A nanobody against the hydrogenase maturation factor HypA

Picture a mostly helical patch of protein, with a phenylalanine, a valine, a leucine and methionines offering greasy surface, and with glutamates along one edge. This is the part of our target, HypA from Calderihabitans maritimus, that a 124-residue nanobody covers. All the structures here are computed, and every change in binding is a prediction rather than a measurement.

Here is the target: MHEMSLMMQIFDIINQTISDYKVKKVKRVTLKVGKMSNVMPDSLSFCFEVLSEGTKCEGAELVIQETPLTGRCLDCQKEFTSEGFPLACPNCGSRNTRMIGGTELAIESIEAE

And here is the starting nanobody: QVQLVESGGSLVQPGGSLRLSCAASGRSFRILAMGWFRQAPGKEREFVAAINWKTGSTNYADSAKGRFTLSRDNTKNTVYLQMNSLKPDDTAVYYCAAWAVDLSTPTNRVDEYWGQGTQVTVSS

In silico complex, binder last:
Amino acid sequence: MHEMSLMMQIFDIINQTISDYKVKKVKRVTLKVGKMSNVMPDSLSFCFEVLSEGTKCEGAELVIQETPLTGRCLDCQKEFTSEGFPLACPNCGSRNTRMIGGTELAIESIEAE
Amino acid sequence: QVQLVESGGSLVQPGGSLRLSCAASGRSFRILAMGWFRQAPGKEREFVAAINWKTGSTNYADSAKGRFTLSRDNTKNTVYLQMNSLKPDDTAVYYCAAWAVDLSTPTNRVDEYWGQGTQVTVSS
Repeated sequence: MHEMSLMMQIFDIINQTISDYKVKKVKRVTLKVGKMSNVMPDSLSFCFEVLSEGTKCEGAELVIQETPLTGRCLDCQKEFTSEGFPLACPNCGSRNTRMIGGTELAIESIEAE
Repeated sequence: QVQLVESGGSLVQPGGSLRLSCAASGRSFRILAMGWFRQAPGKEREFVAAINWKTGSTNYADSAKGRFTLSRDNTKNTVYLQMNSLKPDDTAVYYCAAWAVDLSTPTNRVDEYWGQGTQVTVSS
């Protein structure tokens, strides 16, 4: 399960944060997940619940913020969002574009007490 | 550490049903989740279903939703996959997996364990 392997890596970071700040209890973890990351949100939530058992994250809320597919036009330099490929600039119609976002998988925040 | 033994794989006709079982045994572990993967000839191993061991909450691949039901018996460390409305595309080796805390070390490391696989063949 791809999401379990990813969540195990995310928990390495969470556990380091807990240790560094001497956290007593995690209430909420927010992740940024790109639209094009090949990651299923429901599967991430399942893995979070599994791995949080018996830890300071037990009972914590996992919030998943989907981030859009974004590009930059190399002809007019405008940044834009897209519903999919190919990335065409909505301002000038150019196909000379570069993807700049939509594949993220990162911790946005950890809320703790 | 953890040994996983699958059973229940068989030859069945399309539209048929099978129940797979997987028992976990060993010492010094705590199961966090168990589940099933499958691998058809010439294809990559794909996720089928998993169950949160404490809560019983389940997660299913799209190909399994509505046809397969995952359940567990906590007292036997056993997970079950009830497969209904089987299709030729379900033909694969089905592997049991478990995610468990290794209690033999102080690190509380989570490890992934795999069974040997059980063959399911759906053919007329």

We number straight along each chain, without an antibody numbering scheme. At the outset, the binder's A50, N52 and N59 gather around target F46, and its A33 touches target V50. Binder R30 and K54 pair with target E53 and E58, while framework F37 and F47 cover target M1. Each step makes one or more swaps in the binder and is compared with the baseline, the best design so far.

We begin with N59W and W99V, which together are expected to weaken the complex. In the baseline, N59 hydrogen-bonds to target S43 and rests against F46, while W99 covers target M4. The variant cannot be placed reliably on the target. Crowding at 59 or lost coverage at 99 could be responsible, and we keep neither swap.

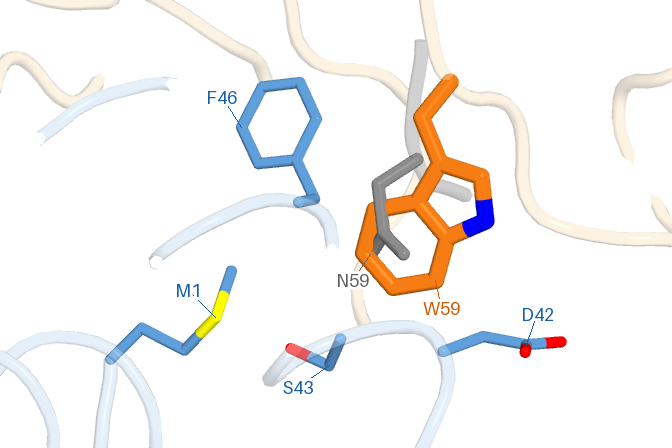
N59W near target M1, D42, S43 and F46, with the old side chain in gray, the new one in orange and target residues in blue. Throughout, dashed lines are the polar contacts of just the one model drawn; the text follows the consensus of the predictions, so the two can differ.

Next comes T107S, and according to the prediction it binds about as well as the baseline. Neither side chain at this CDR3 position makes lasting contact with HypA, so the lost methyl group probably matters little. T107 stays.

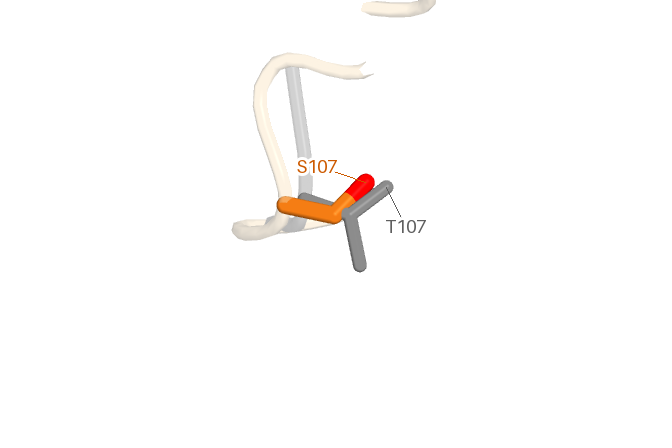
T107S, with no target residue close enough to draw.

For S28N with R30K, the computed call is improved binding. Position 28 stays off the target, and lysine at 30 makes the same salt bridge to target E53 that arginine did. The contacts don't explain the gain, but both swaps enter the baseline.

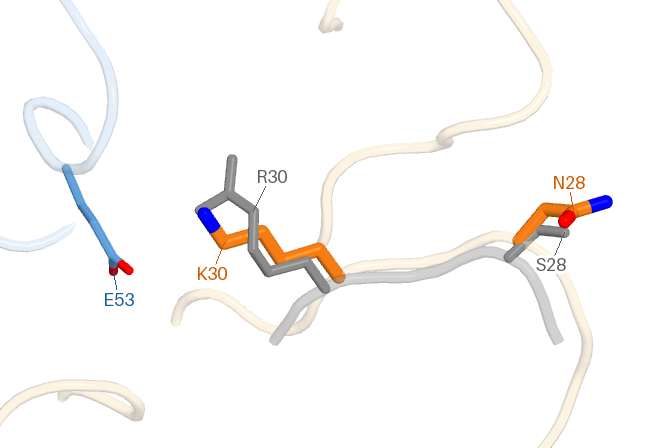
R30K and S28N, shown with target E53.

The S57R variant shows improved binding in the model. Serine at this CDR2 position only grazes target F46. Arginine lies along target S45, F46 and E49, forms a salt bridge with E49, and hydrogen-bonds to S45 and the backbone of D42. It plausibly suits the spot because its long stem can cover nonpolar surface while its charged tip reaches several oxygens. We carry it forward.

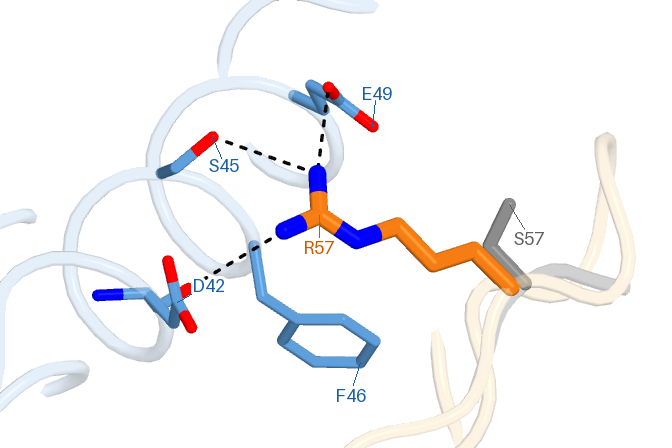
S57R beside target D42, S45, F46 and E49.

The modeled complex suggests that A50S loosens binding a great deal. The alanine sits against target F46, and with serine there, no dependable pose emerges. The likely trouble is a hydroxyl buried beside an aromatic ring without a good hydrogen-bond partner. We keep alanine.

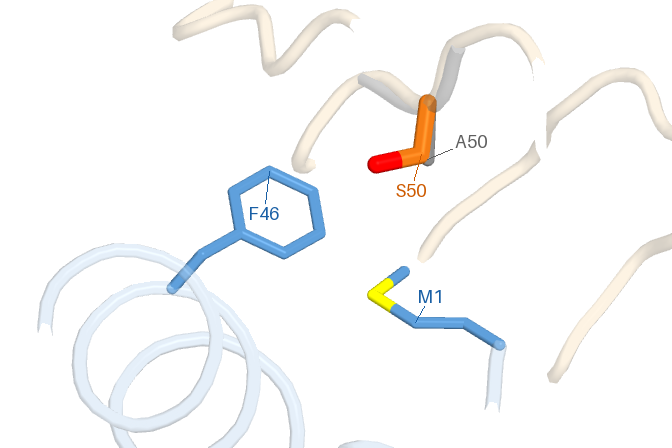
A50S near target M1 and F46, with the variant laid onto the earlier design's pose.

Now take W53M, N108G, V110T and D111K, a set expected to strengthen the complex. Threonine at 110 touches target L51 as valine did, and the other three positions have no persistent contact before or after. Elsewhere, binder N52 and T55 gain hydrogen bonds to target E49 and binder L32 settles on target V50, while N52 loses its packing on F46 and R57 its packing on E49. A small resettling of the loops may be the benefit, though no single swap can claim it. All four join the baseline.

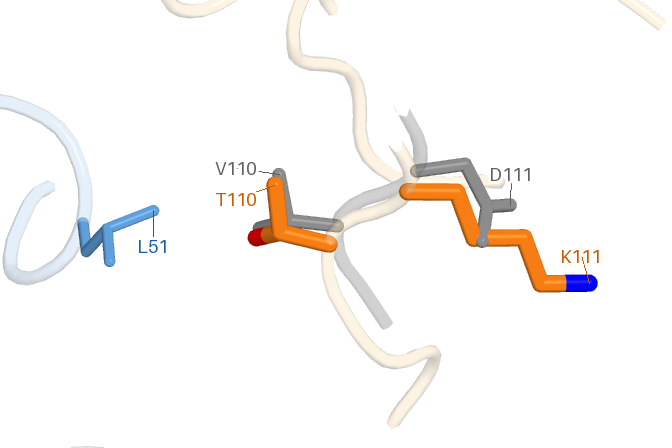
V110T and D111K, shown with target L51.

With A50W and K54H, the prediction is far worse binding than the baseline. Tryptophan reaches beyond target F46 to M4, S43 and C47. Histidine hydrogen-bonds to target E53 but gives up the lysine's salt bridge to E58, and binder T55 and R57 each lose a hydrogen bond. The bulky ring may be displacing its neighbors, or the missing charge may be costly. Touching more of the target is no guarantee, and we drop both.

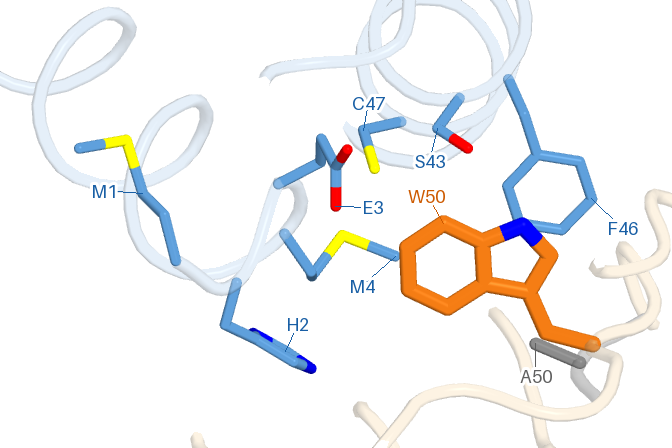
A50W among target M1, H2, E3, M4, S43, F46 and C47.

For N28G with S104R, the call is essentially unchanged predicted binding. Neither position engages HypA, before or after. Binder R109 gains packing on target D12 and binder L32 slips off target E53, with no evident net effect. The baseline stands.

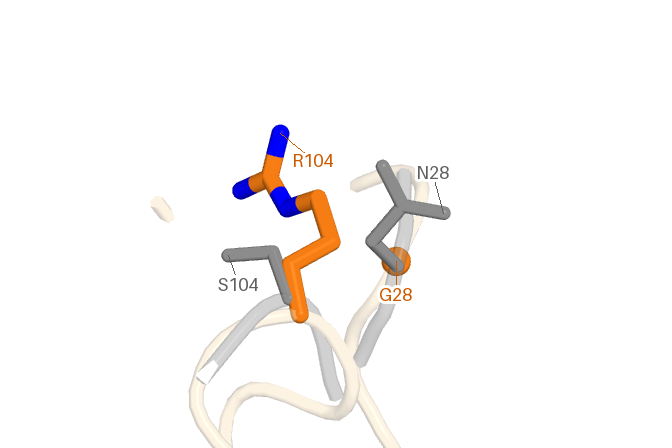
N28G and S104R, with no target residue near enough to appear.

The variant carrying A33R, T55R, R57E and T58P shows sharply reduced binding in the model, and no trustworthy pose. In the baseline, A33 touches target V50, T55 hydrogen-bonds to E49, T58 brushes F46, and R57 pairs with both D42 and E49. Glutamate between those acids should be repelled, though arginine could also crowd position 33 and proline could distort the backbone. We can't separate these causes, and we keep none of the swaps.

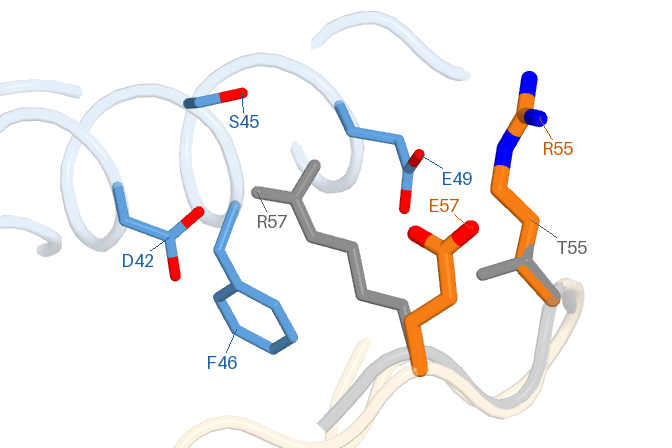
R57E and T55R near target D42, S45, F46 and E49, with the variant laid onto the earlier design's pose.

Modeling suggests that K111N does not appreciably change binding. Neither residue holds on to the target, so a positive charge here seems dispensable. The lysine remains.

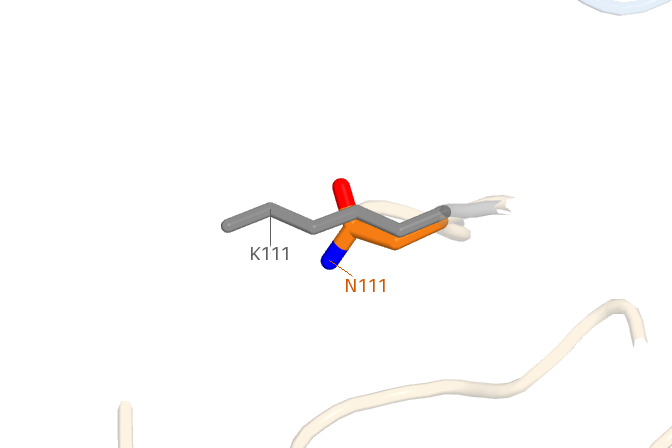
K111N, with no target residue within drawing range.

Then we have L32Y with N52L, expected to weaken the complex severely. In the baseline both positions lie against target V50, with L32 also touching E53 and N52 hydrogen-bonding to E49. The variant finds no convincing pose. Leucine cannot make that hydrogen bond, and tyrosine may be too large for its slot. Both are discarded.

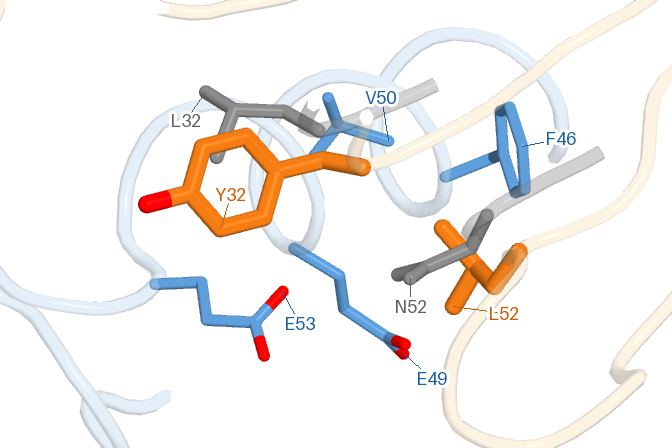
N52L and L32Y beside target F46, E49, V50 and E53.

According to the prediction, A33V with N59S binds far worse than the baseline. Valine extends from target V50 to M4 and F46, while serine keeps F46 but lets go of M1 and S43. Farther away, binder K30 and K54 lose their salt bridges to target E53 and E58. Perhaps the extra bulk at 33 tilts the binder off that acidic edge. We keep neither.

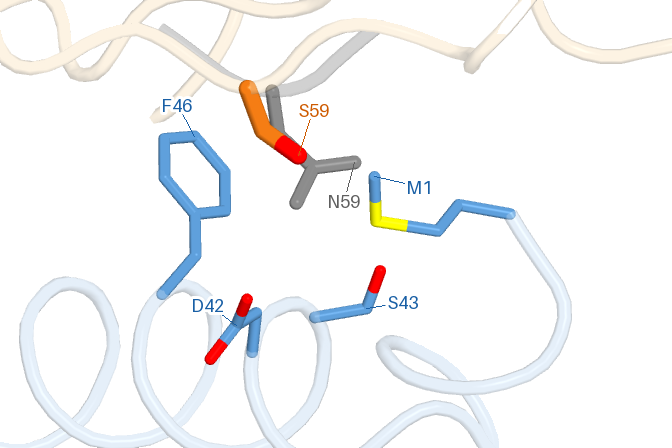
N59S near target M1, D42, S43 and F46.

For L32F, A33V, R57K and T110I, the computed call is greatly weakened binding. Phenylalanine at 32 hardly reaches target V50, valine at 33 adds F46, and isoleucine at 110 trades L51 for M8. Lysine at 57 retains only the salt bridge to target E49. Binder K30 and K54 again lose their salt bridges, which casts suspicion on the shared A33V without isolating it. The baseline holds.

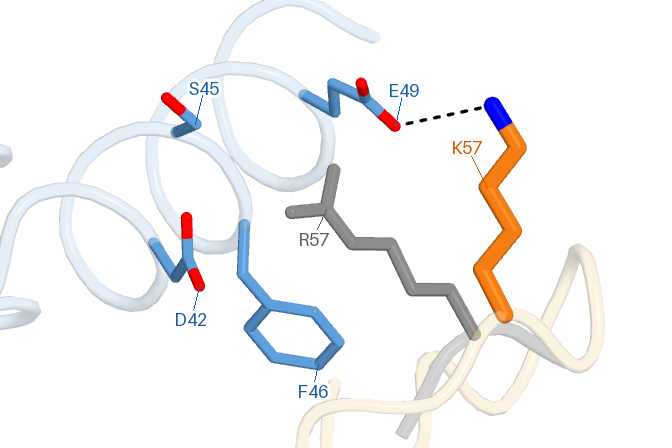
R57K beside target D42, S45, F46 and E49.

The variant with N52R, T58I, N59R and R109F shows reduced predicted binding. Arginine at 52 forms salt bridges with target E49 and E53, and arginine at 59 forms one with D42. Against that, phenylalanine at 109 forfeits the salt bridge to target D12, isoleucine at 58 is clear of the target, and binder T55 loses its bond to E49. The new arginines may be competing with R57 for the same acids. We leave all four behind.

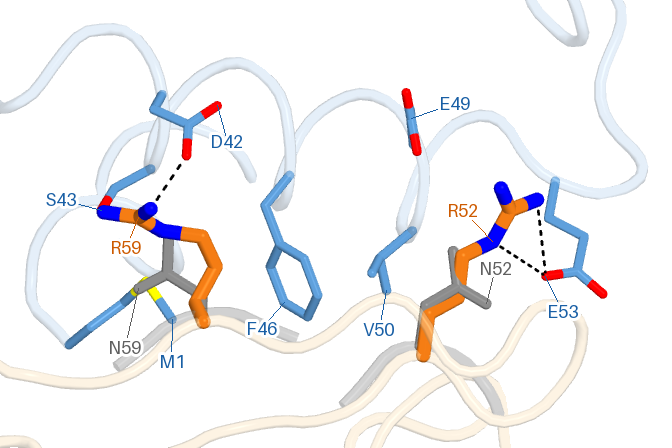
N59R and N52R among target M1, D42, S43, F46, E49, V50 and E53.

The modeled complex suggests that A50M, K54R, T55I and R57L together loosen binding. Methionine adds target M1 to its F46 contact, and arginine at 54 pairs with E49 and E53 in place of E58. Isoleucine at 55 cannot hydrogen-bond to target E49, and leucine at 57 keeps only F46. Stripping polar partners from this acidic stretch is a plausible cost, and the set is dropped.

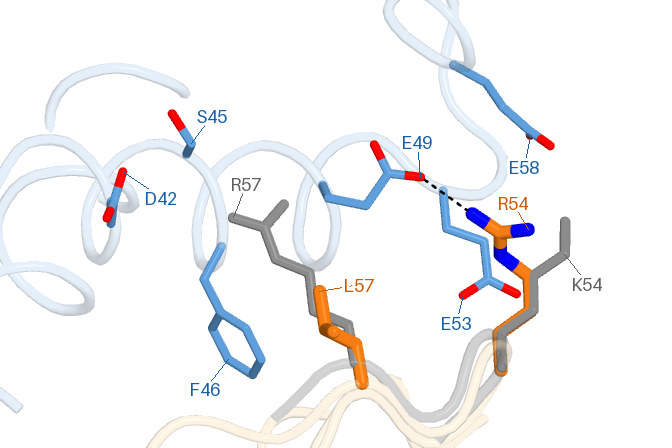
R57L and K54R near target D42, S45, F46, E49, E53 and E58.

On its own, T58L is expected to leave the complex about as strong as before. Both side chains merely skim target F46, suggesting a tolerant, peripheral position, although neighboring N59 loses some packing on target M1 and S43. Threonine stays.

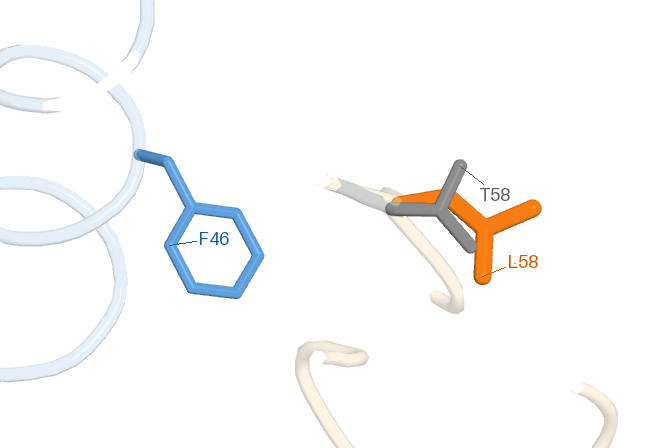
T58L, shown with target F46.

According to the prediction, A50V with N59S binds much like the baseline. Valine touches target M1 as well as F46, while serine again gives up M1 and S43. Binder T55 and R57 also lose hydrogen bonds, which the added nonpolar contact may offset. Since N59S is tolerated here, A33V looks the likelier problem in their earlier pairing. The baseline is unchanged.

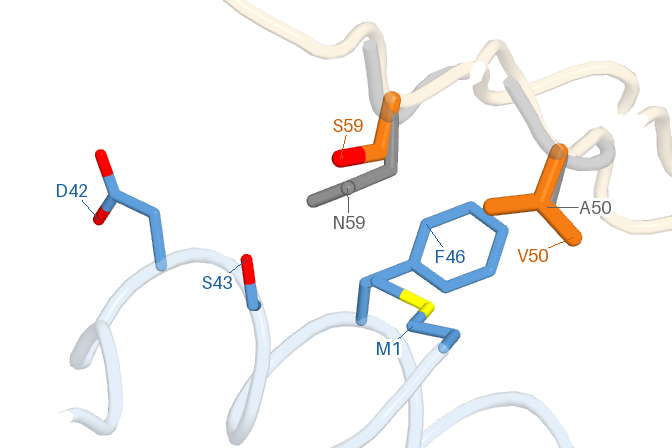
N59S and A50V near target M1, D42, S43 and F46.

For T110P, the call is little change in predicted binding. Proline rests on target L51 as threonine does, so the hydroxyl seems unnecessary. Binder L32 loses its touch on target E53, and R57 its bond to the D42 backbone, at no clear cost. We keep threonine.

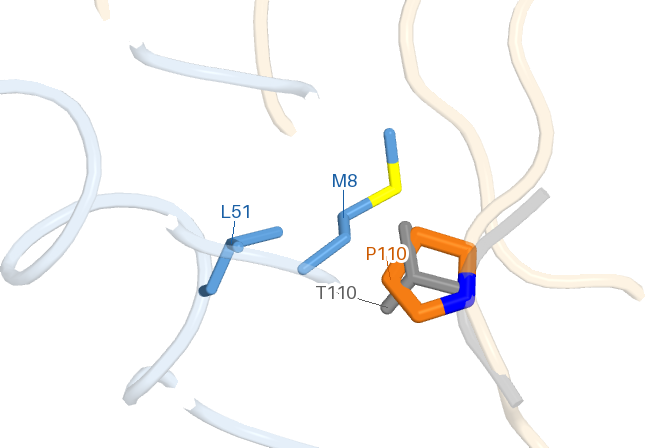
T110P beside target M8 and L51.

The best design, then, carries S28N, R30K, W53M, S57R, N108G, V110T and D111K. It is predicted to bind far better than the starting nanobody, with a confidently modeled interface.

Here is its sequence: QVQLVESGGSLVQPGGSLRLSCAASGRNFKILAMGWFRQAPGKEREFVAAINMKTGRTNYADSAKGRFTLSRDNTKNTVYLQMNSLKPDDTAVYYCAAWAVDLSTPTGRTKEYWGQGTQVTVSS

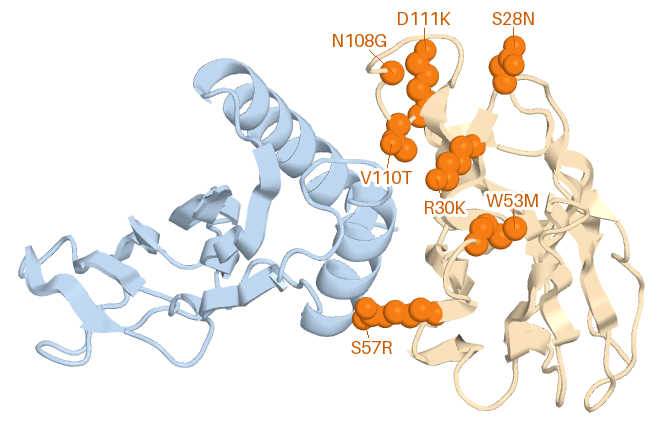
The whole final complex, with the target in pale blue, the binder in pale orange and side chains that differ from the start as orange spheres.

So what does HypA want from a binder? The predictions favor a close, nonpolar fit over target F46 and V50. That means alanine at binder 50, with valine tolerated alongside N59S, alanine at 33 and leucine at 32. Binder F37, F47 and W99 cover target M1 and M4, and a compact residue at 110 meets L51.

Around that core, the predictions favor well-placed polar partners for the target's acids. Arginine at binder 57, reaching target D42, S45 and E49, has the clearest support. The best design also uses N52 and T55 for target E49, N59 for S43, and K30, K54 and R109 for E53, E58 and D12. The models argue against a hydroxyl at binder 50 and, less directly because those swaps came in groups, against bulk at 32, 33 or 50, replacing R57, or crowding more arginines around it.